Substitutions in a nanobody directed at Kirola

Target, Kirola from Asteroideae: MALVGKRVAQIDTKCNRDAFHRLLRYNPYDLCNVAPAHIQGCELHEGEWGAVGSILKWNWLVDGQPQHTKELIEFADENNKSITFRVLEGEIMQIYKRIAANVRADQNGENCLVTWTVEYEKINEDVPDPDSIIDFAYNLTKDIETHHLK

Starting nanobody: QVQLVESGGGSVQAGGSLRLSCAASGKSTSFFYMGWFRQAPGKEREGVAALNKKDGSTYYADSVKGRFTVSLDNAKNTVYLQMNSLKPEDTALYYCAASNIYVDGDKFGPRNIYWGQGTQVTVSA

Structure prediction before any mutation:
Amino acid sequence: MALVGKRVAQIDTKCNRDAFHRLLRYNPYDLCNVAPAHIQGCELHEGEWGAVGSILKWNWLVDGQPQHTKELIEFADENNKSITFRVLEGEIMQIYKRIAANVRADQNGENCLVTWTVEYEKINEDVPDPDSIIDFAYNLTKDIETHHLK
Amino acid sequence: QVQLVESGGGSVQAGGSLRLSCAASGKSTSFFYMGWFRQAPGKEREGVAALNKKDGSTYYADSVKGRFTVSLDNAKNTVYLQMNSLKPEDTALYYCAASNIYVDGDKFGPRNIYWGQGTQVTVSA
Repeated sequence: MALVGKRVAQIDTKCNRDAFHRLLRYNPYDLCNVAPAHIQGCELHEGEWGAVGSILKWNWLVDGQPQHTKELIEFADENNKSITFRVLEGEIMQIYKRIAANVRADQNGENCLVTWTVEYEKINEDVPDPDSIIDFAYNLTKDIETHHLK
Repeated sequence: QVQLVESGGGSVQAGGSLRLSCAASGKSTSFFYMGWFRQAPGKEREGVAALNKKDGSTYYADSVKGRFTVSLDNAKNTVYLQMNSLKPEDTALYYCAASNIYVDGDKFGPRNIYWGQGTQVTVSA
């Protein structure tokens, strides 16, 4: 009975490593144009675009359920093309006591290996594992691949 | 596009053997996982055997351990399921599955993106 857990998903993509990270970190406001089925908007709530410690407001959709989250850029590493978003507020906090997602882009031959790591603590044992968040991460990644990085 | 084409299904007496094949076409070498699922009438689809393409690790359902073997021929882009000592309860529609997404802790790749059409295996008493 584990309330604290982690899910790691890896996706082999044709994305450009630098462009993938730049979109997620510095230009996430473009995601509503890149992946409109999954992201409806991203606004800067506090700080600066791409800066660790800044807070973003996200409008997104998972399993047909609208989500409105405030998320802290908790960590970012330009060399490793890695960024962590920690949820501070939102509907998802009704079932997860804590939840954060790291995404990194690694060079994989001519391709780019995208790794999503979701760390969480459920409010109780009846909460399902966040497979829907993994599905969201996969679909977002494929839409990015299709739209800008071919 | 990835297409998965199964073959090798059929009818066999209990105690017999069958070898299933699944050929992938139009794919890159990007799959993390290829495996086999089955669905008997009135039951949920279940994982049978899986192979992680990157490191060669294999996983088996408890009900088939020691009887079934999953293997991969990289040159032919083909995964096999050798089924020995077959029992009537192995009767099911067997599906090949593959994913370019891998979720840690998943033995049979429940995040499978590509599915074959299935091949029937029937084991008579």

The site comprised the target's strand residues Arg7 to Asp12, Asn108 and Leu113, and its helical residues Asp131, Ile134, Asp135 and Tyr138. All structures and binding outcomes here were computed, not measured. Numbering runs sequentially along each chain and follows no antibody scheme. Each variant was compared with the parent sequence, the best design up to that point.

1. The first variant combined F32G in CDR1 with N100R and R111K in CDR3. The starting nanobody had no reliable pose, so the old residues had no assignable contacts. Predicted affinity was lower, and no dependable pose emerged to explain why.

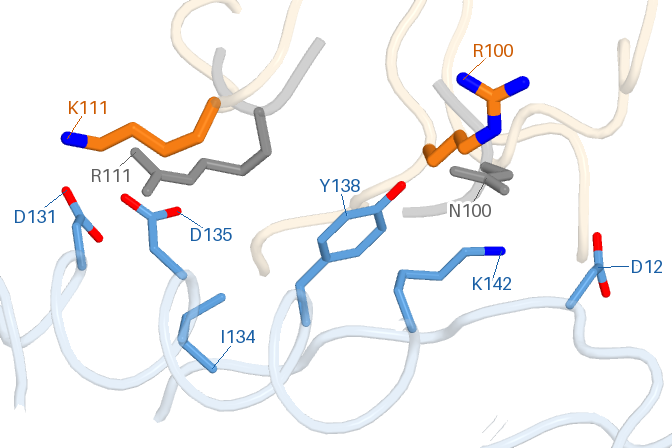
N100R and R111K near target Asp131, Asp135 and Tyr138, with old side chains gray, new ones orange and target residues blue. Throughout, dashed lines are the polar contacts of just the one model drawn; the text follows the consensus of the predictions, so the two can differ.

2. I101T and R111I made one CDR3 position more polar and another hydrophobic. This variant was predicted to bind worse, and its placement stayed uncertain.

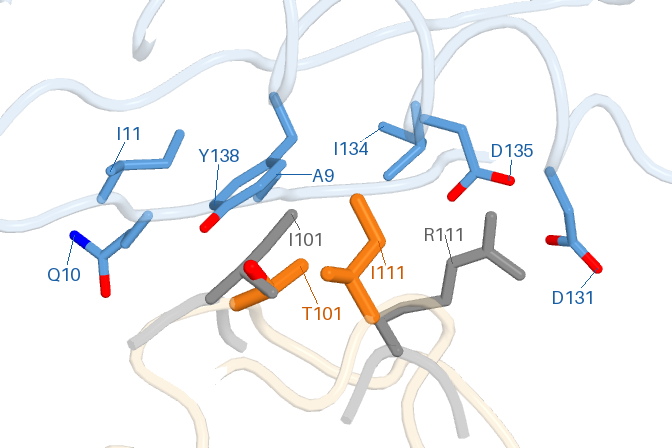
I101T and R111I with target Ala9, Ile11 and Ile134.

3. N100W, R111K and I113L, all in CDR3, included a bulky indole in place of a small amide. The modelled interaction got weaker, again without trustworthy contacts.

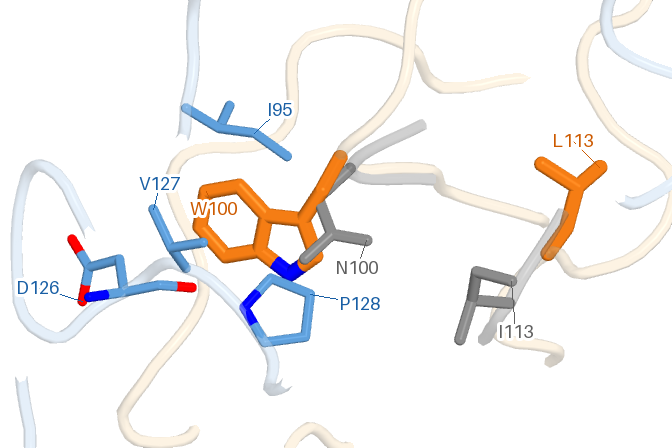
N100W and I113L near target Ile95 and Val127, the old binder overlaid on the new pose.

4. S30T and F32Y added a methyl and a hydroxyl to CDR1, while D104I removed a CDR3 charge. By the model, binding became less likely, and the pose remained unresolved.

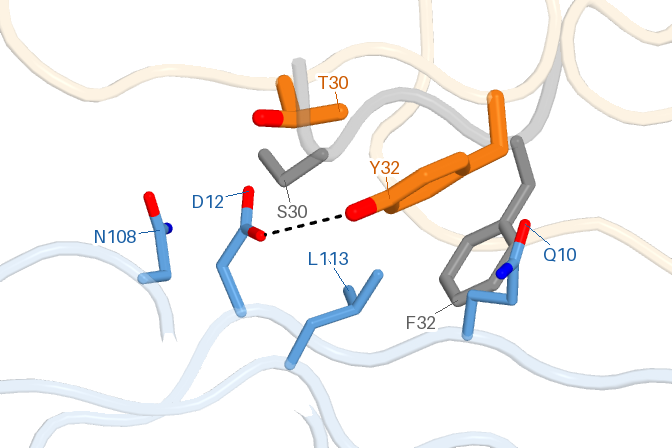
F32Y and S30T near target Gln10, Asp12 and Leu113, the old binder overlaid on the new pose.

5. Y102F, D104G and R111Q stripped a hydroxyl and both an acidic and a basic group from CDR3. They were predicted to diminish binding, with no credible interface to interpret.

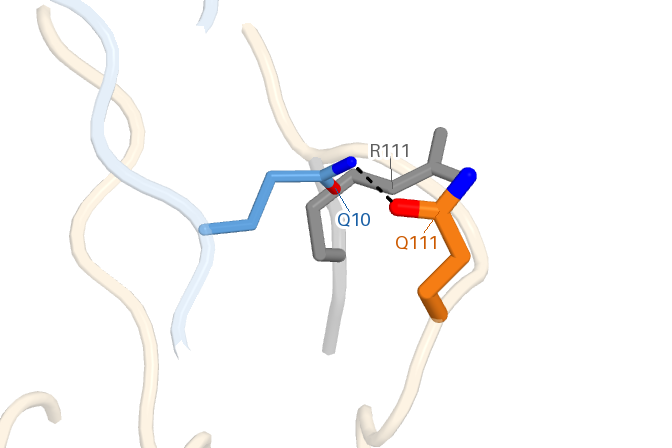
R111Q near target Gln10, the old binder overlaid on the new pose.

6. F32R put a cation in CDR1, and N100L put a hydrophobic branch in CDR3. Predicted affinity fell, and the nanobody still lacked a settled position.

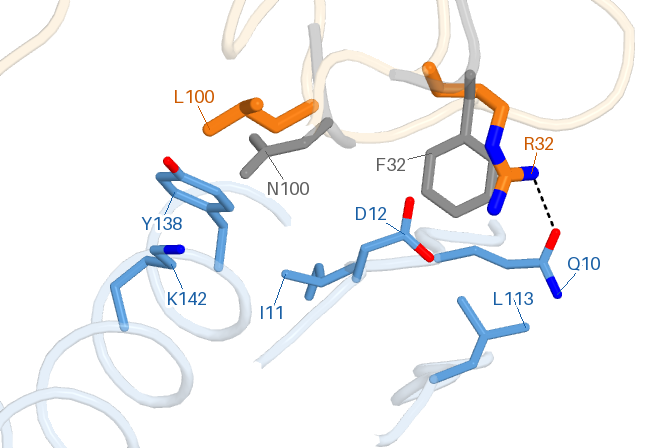
F32R and N100L with target Gln10, Asp12 and Tyr138.

7. N100G removed a CDR3 side chain, and I113H introduced an imidazole. The variant was predicted to bind better and became the parent sequence. A defined pose appeared, with His113 against target Tyr138 and Gly100 lightly brushing target Gln10 to Asp12 and Tyr138. Glycine may have let the loop approach closely while histidine supplied ring contact, but neither was tested alone.

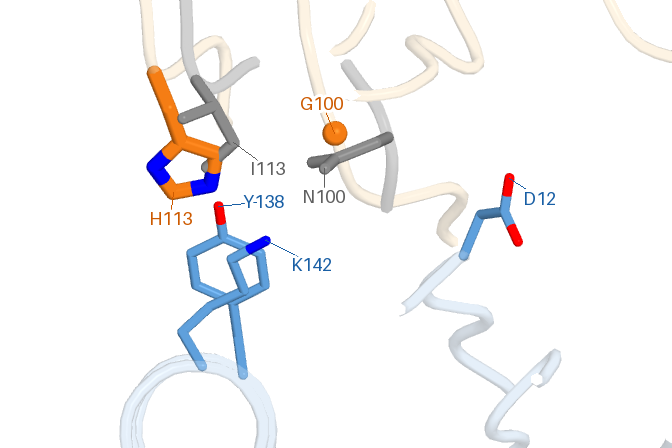
N100G and I113H with target Asp12, Tyr138 and Lys142.

8. Y102L, V103M and D104I altered the CDR3 segment along the target strand. Tyr102 and Asp104 had packed against target Gln10 and Val8, respectively, and made backbone hydrogen bonds with them. Asp104 had also formed a salt bridge with target Arg7, while Val103 only grazed the surface. The modelled interaction weakened and the defined pose was lost, perhaps because the strand pairing was disturbed.

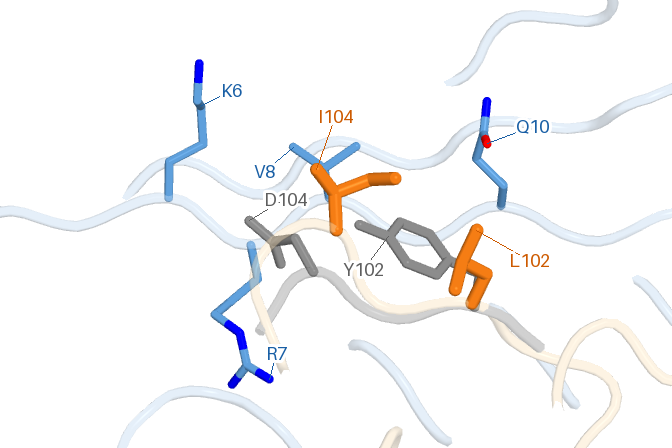
D104I and Y102L with target Arg7, Val8 and Gln10.

9. V103E, D104W and D106P changed the lightly contacting valine and both aspartates that had paired with target Arg7. Predicted affinity was far lower, and no reliable pose survived. Plausible causes included lost charge pairing, a proline-constrained backbone and a new acid near the target's hydrophobic Ile134.

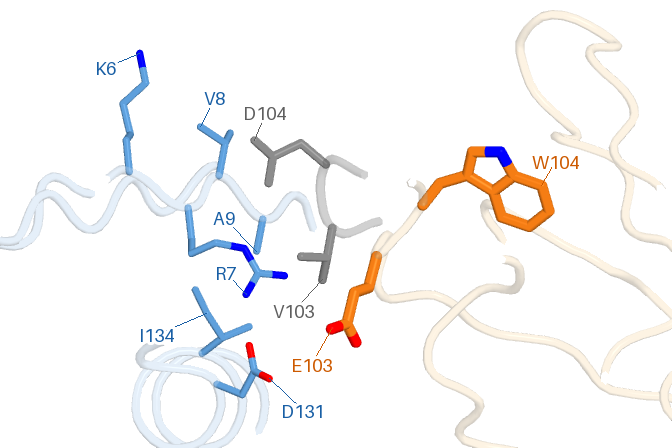
D104W and V103E near target Arg7, Val8 and Ile134, the variant overlaid on the earlier pose.

10. K107Y, P110N and N112I replaced CDR3 residues that had no persistent target contact. The modelled interaction got much stronger, and all three were carried forward. The new residues made no lasting contact either, but binder Ser28 gained hydrogen bonds to target Lys142 and Glu145, and binder Tyr114 to target Tyr138. An indirect effect on loop shape was a possible explanation.

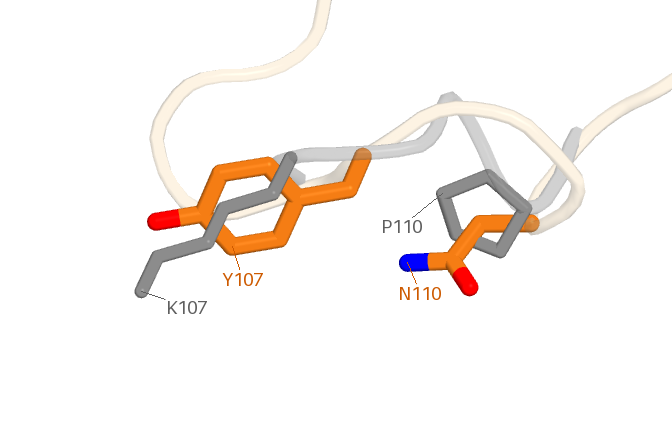
K107Y and P110N, with no target residue close enough to draw.

11. K27V in CDR1 accompanied G100Y and R111Y. Lys27 had skimmed target Lys14 and Leu149, and Gly100 had lain near the strand and Tyr138. Arg111 had packed against target Asp131 and Ile134 and formed salt bridges with Asp131 and Asp135, though close to the like-charged Arg7. The variant was much less likely to bind, by the model, and lost its defined pose. Crowding at position 100 would fit the earlier results with arginine, tryptophan and leucine, although none of these was isolated.

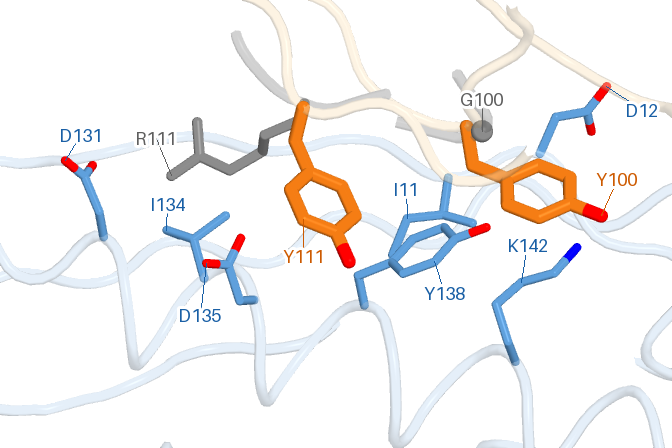
R111Y and G100Y near target Asp12, Asp135 and Tyr138, the variant overlaid on the earlier pose.

12. R111N shortened the side chain that had reached the target helix, and Y114F removed the hydroxyl of a residue hydrogen-bonded to target Tyr138. Together they were predicted to diminish binding sharply, leaving the pose uncertain. Asparagine probably supplied neither arginine's charge pairing nor its packing, but the missing hydroxyl could also have mattered.

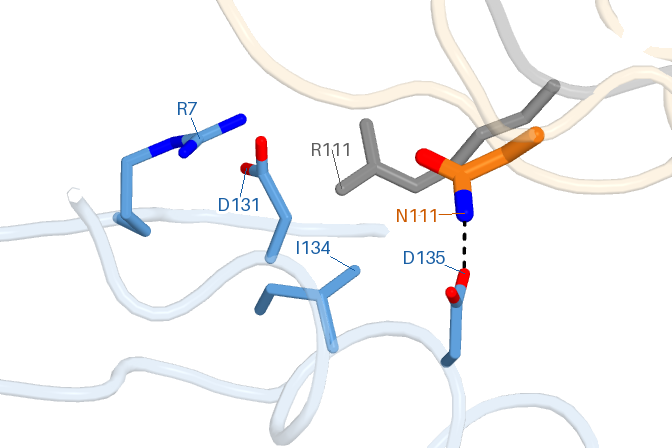
R111N with target Arg7, Asp131, Ile134 and Asp135.

13. F32L, D104E and R111F came next. Phe32 had packed against target Gln10 to Asp12 and Leu113, Asp104 had paired with Val8, and Arg111 had bridged to the helix aspartates. Predicted affinity was higher, making this the parent sequence. Leu32 kept the contacts with Gln10 and Ile11, Glu104 kept the backbone pairing with Val8, and Phe111 lay against Asp131 and Ile134. In the binder, Asn52 took over a hydrogen bond to target Gln10 from Lys54, which now packed against target Leu113. Ser28 lost its hydrogen bonds, and Asp106 approached the like-charged target Asp131. The salt bridges at 111 were thus dispensable here, perhaps because phenylalanine preserved packing without repelling Arg7, though credit belonged to the combination.

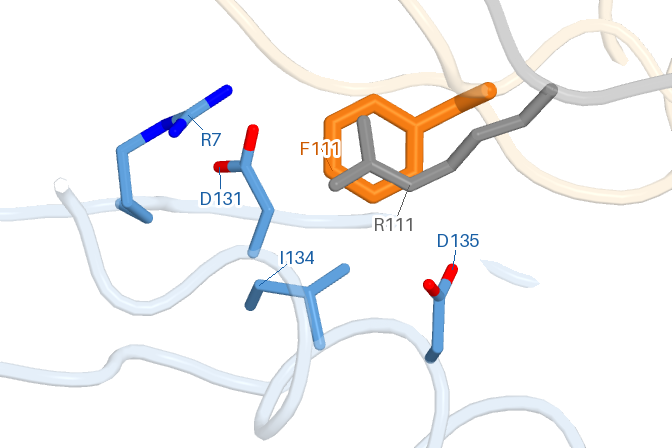
R111F with target Arg7, Asp131, Ile134 and Asp135.

14. Y33L in CDR1 and D55T in CDR2 replaced residues without stable target contacts. The variant was predicted to bind worse. Neither new residue engaged the target steadily, and binder Asn52 lost its hydrogen bond to Gln10. Binder Leu32, Lys54 and Phe111 gained contacts with target Asp12, Asn108 and Asp135, respectively, so the contacts gave no clear explanation.

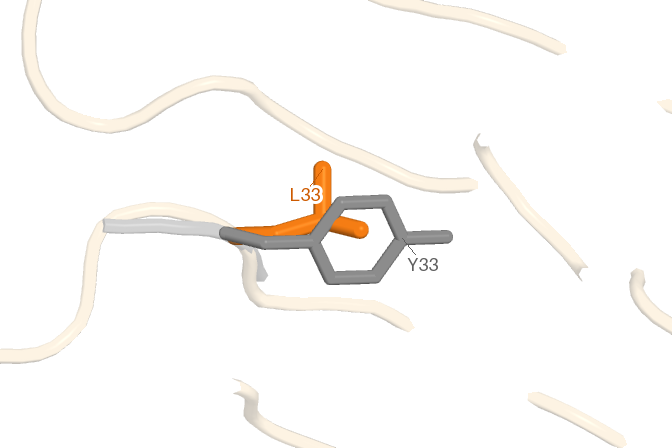
Y33L, with no target residue close enough to draw.

15. L32I, Y102K and D106E changed the residues that had packed on target Gln10 and Ile11, paired with the Gln10 backbone, and bridged to Arg7, respectively. The modelled interaction got much weaker. Lys102 and Glu106 retained those polar contacts, but Ile32 only grazed the strand. Binder Ser28 regained its hydrogen bonds and Lys54 formed a salt bridge with target Asp12, while the Asn52 bond to Gln10 and Lys54 packing on Leu113 disappeared. Looser packing on the strands may have outweighed the polar gains.

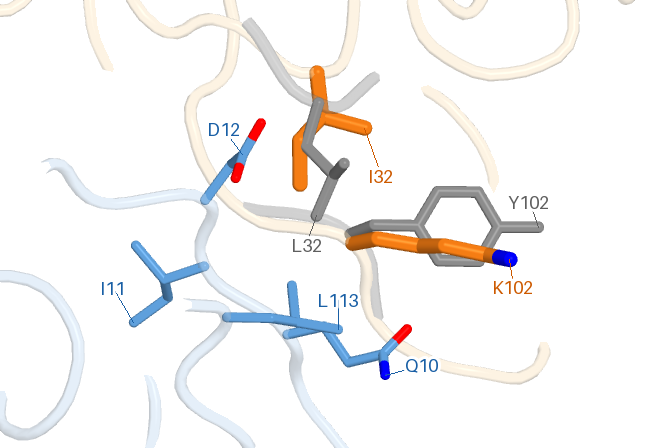
L32I and Y102K with target Gln10, Ile11, Asp12 and Leu113.

Variant 13 was the best overall, carrying F32L, N100G, D104E, K107Y, P110N, R111F, N112I and I113H. It was predicted to bind far better than the start, with moderate confidence in its interface.

Its sequence: QVQLVESGGGSVQAGGSLRLSCAASGKSTSFLYMGWFRQAPGKEREGVAALNKKDGSTYYADSVKGRFTVSLDNAKNTVYLQMNSLKPEDTALYYCAASGIYVEGDYFGNFIHYWGQGTQVTVSA

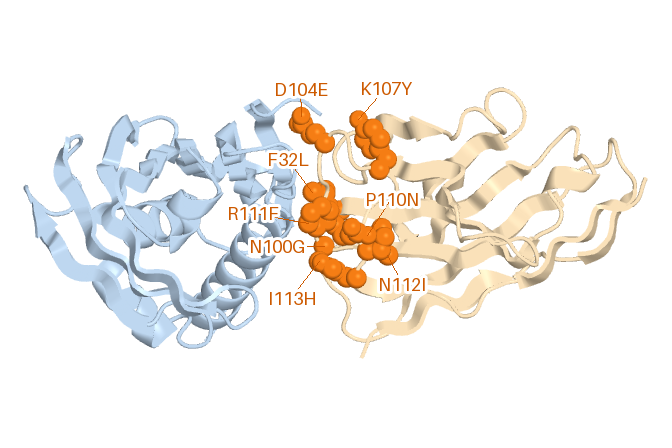
The whole complex, with the target pale blue, the binder pale orange and side chains that differ from the start as orange spheres.

For this target, the predictions favored a CDR3 that paired its backbone with target Val8 and Gln10 through Glu104 and Tyr102, and offered an acid, Asp106, to Arg7. They favored hydrophobic or ring side chains alongside: binder Ile101 against target Ala9, Ile11 and Tyr138, Phe111 against Asp131 and Ile134, His113 against Tyr138, and Leu32 against Gln10 and Ile11. Binder Ser30, Asn52 and Lys54 completed the interface at target Asp12, Gln10 and Leu113. Glycine at 100 and the non-contacting Tyr107, Asn110 and Ile112 were also part of the favored design. Choices to avoid, each seen only in combination, included bulk at 100, uncharged residues at 104, proline at 106, asparagine at 111, and isoleucine at 32 with lysine at 102.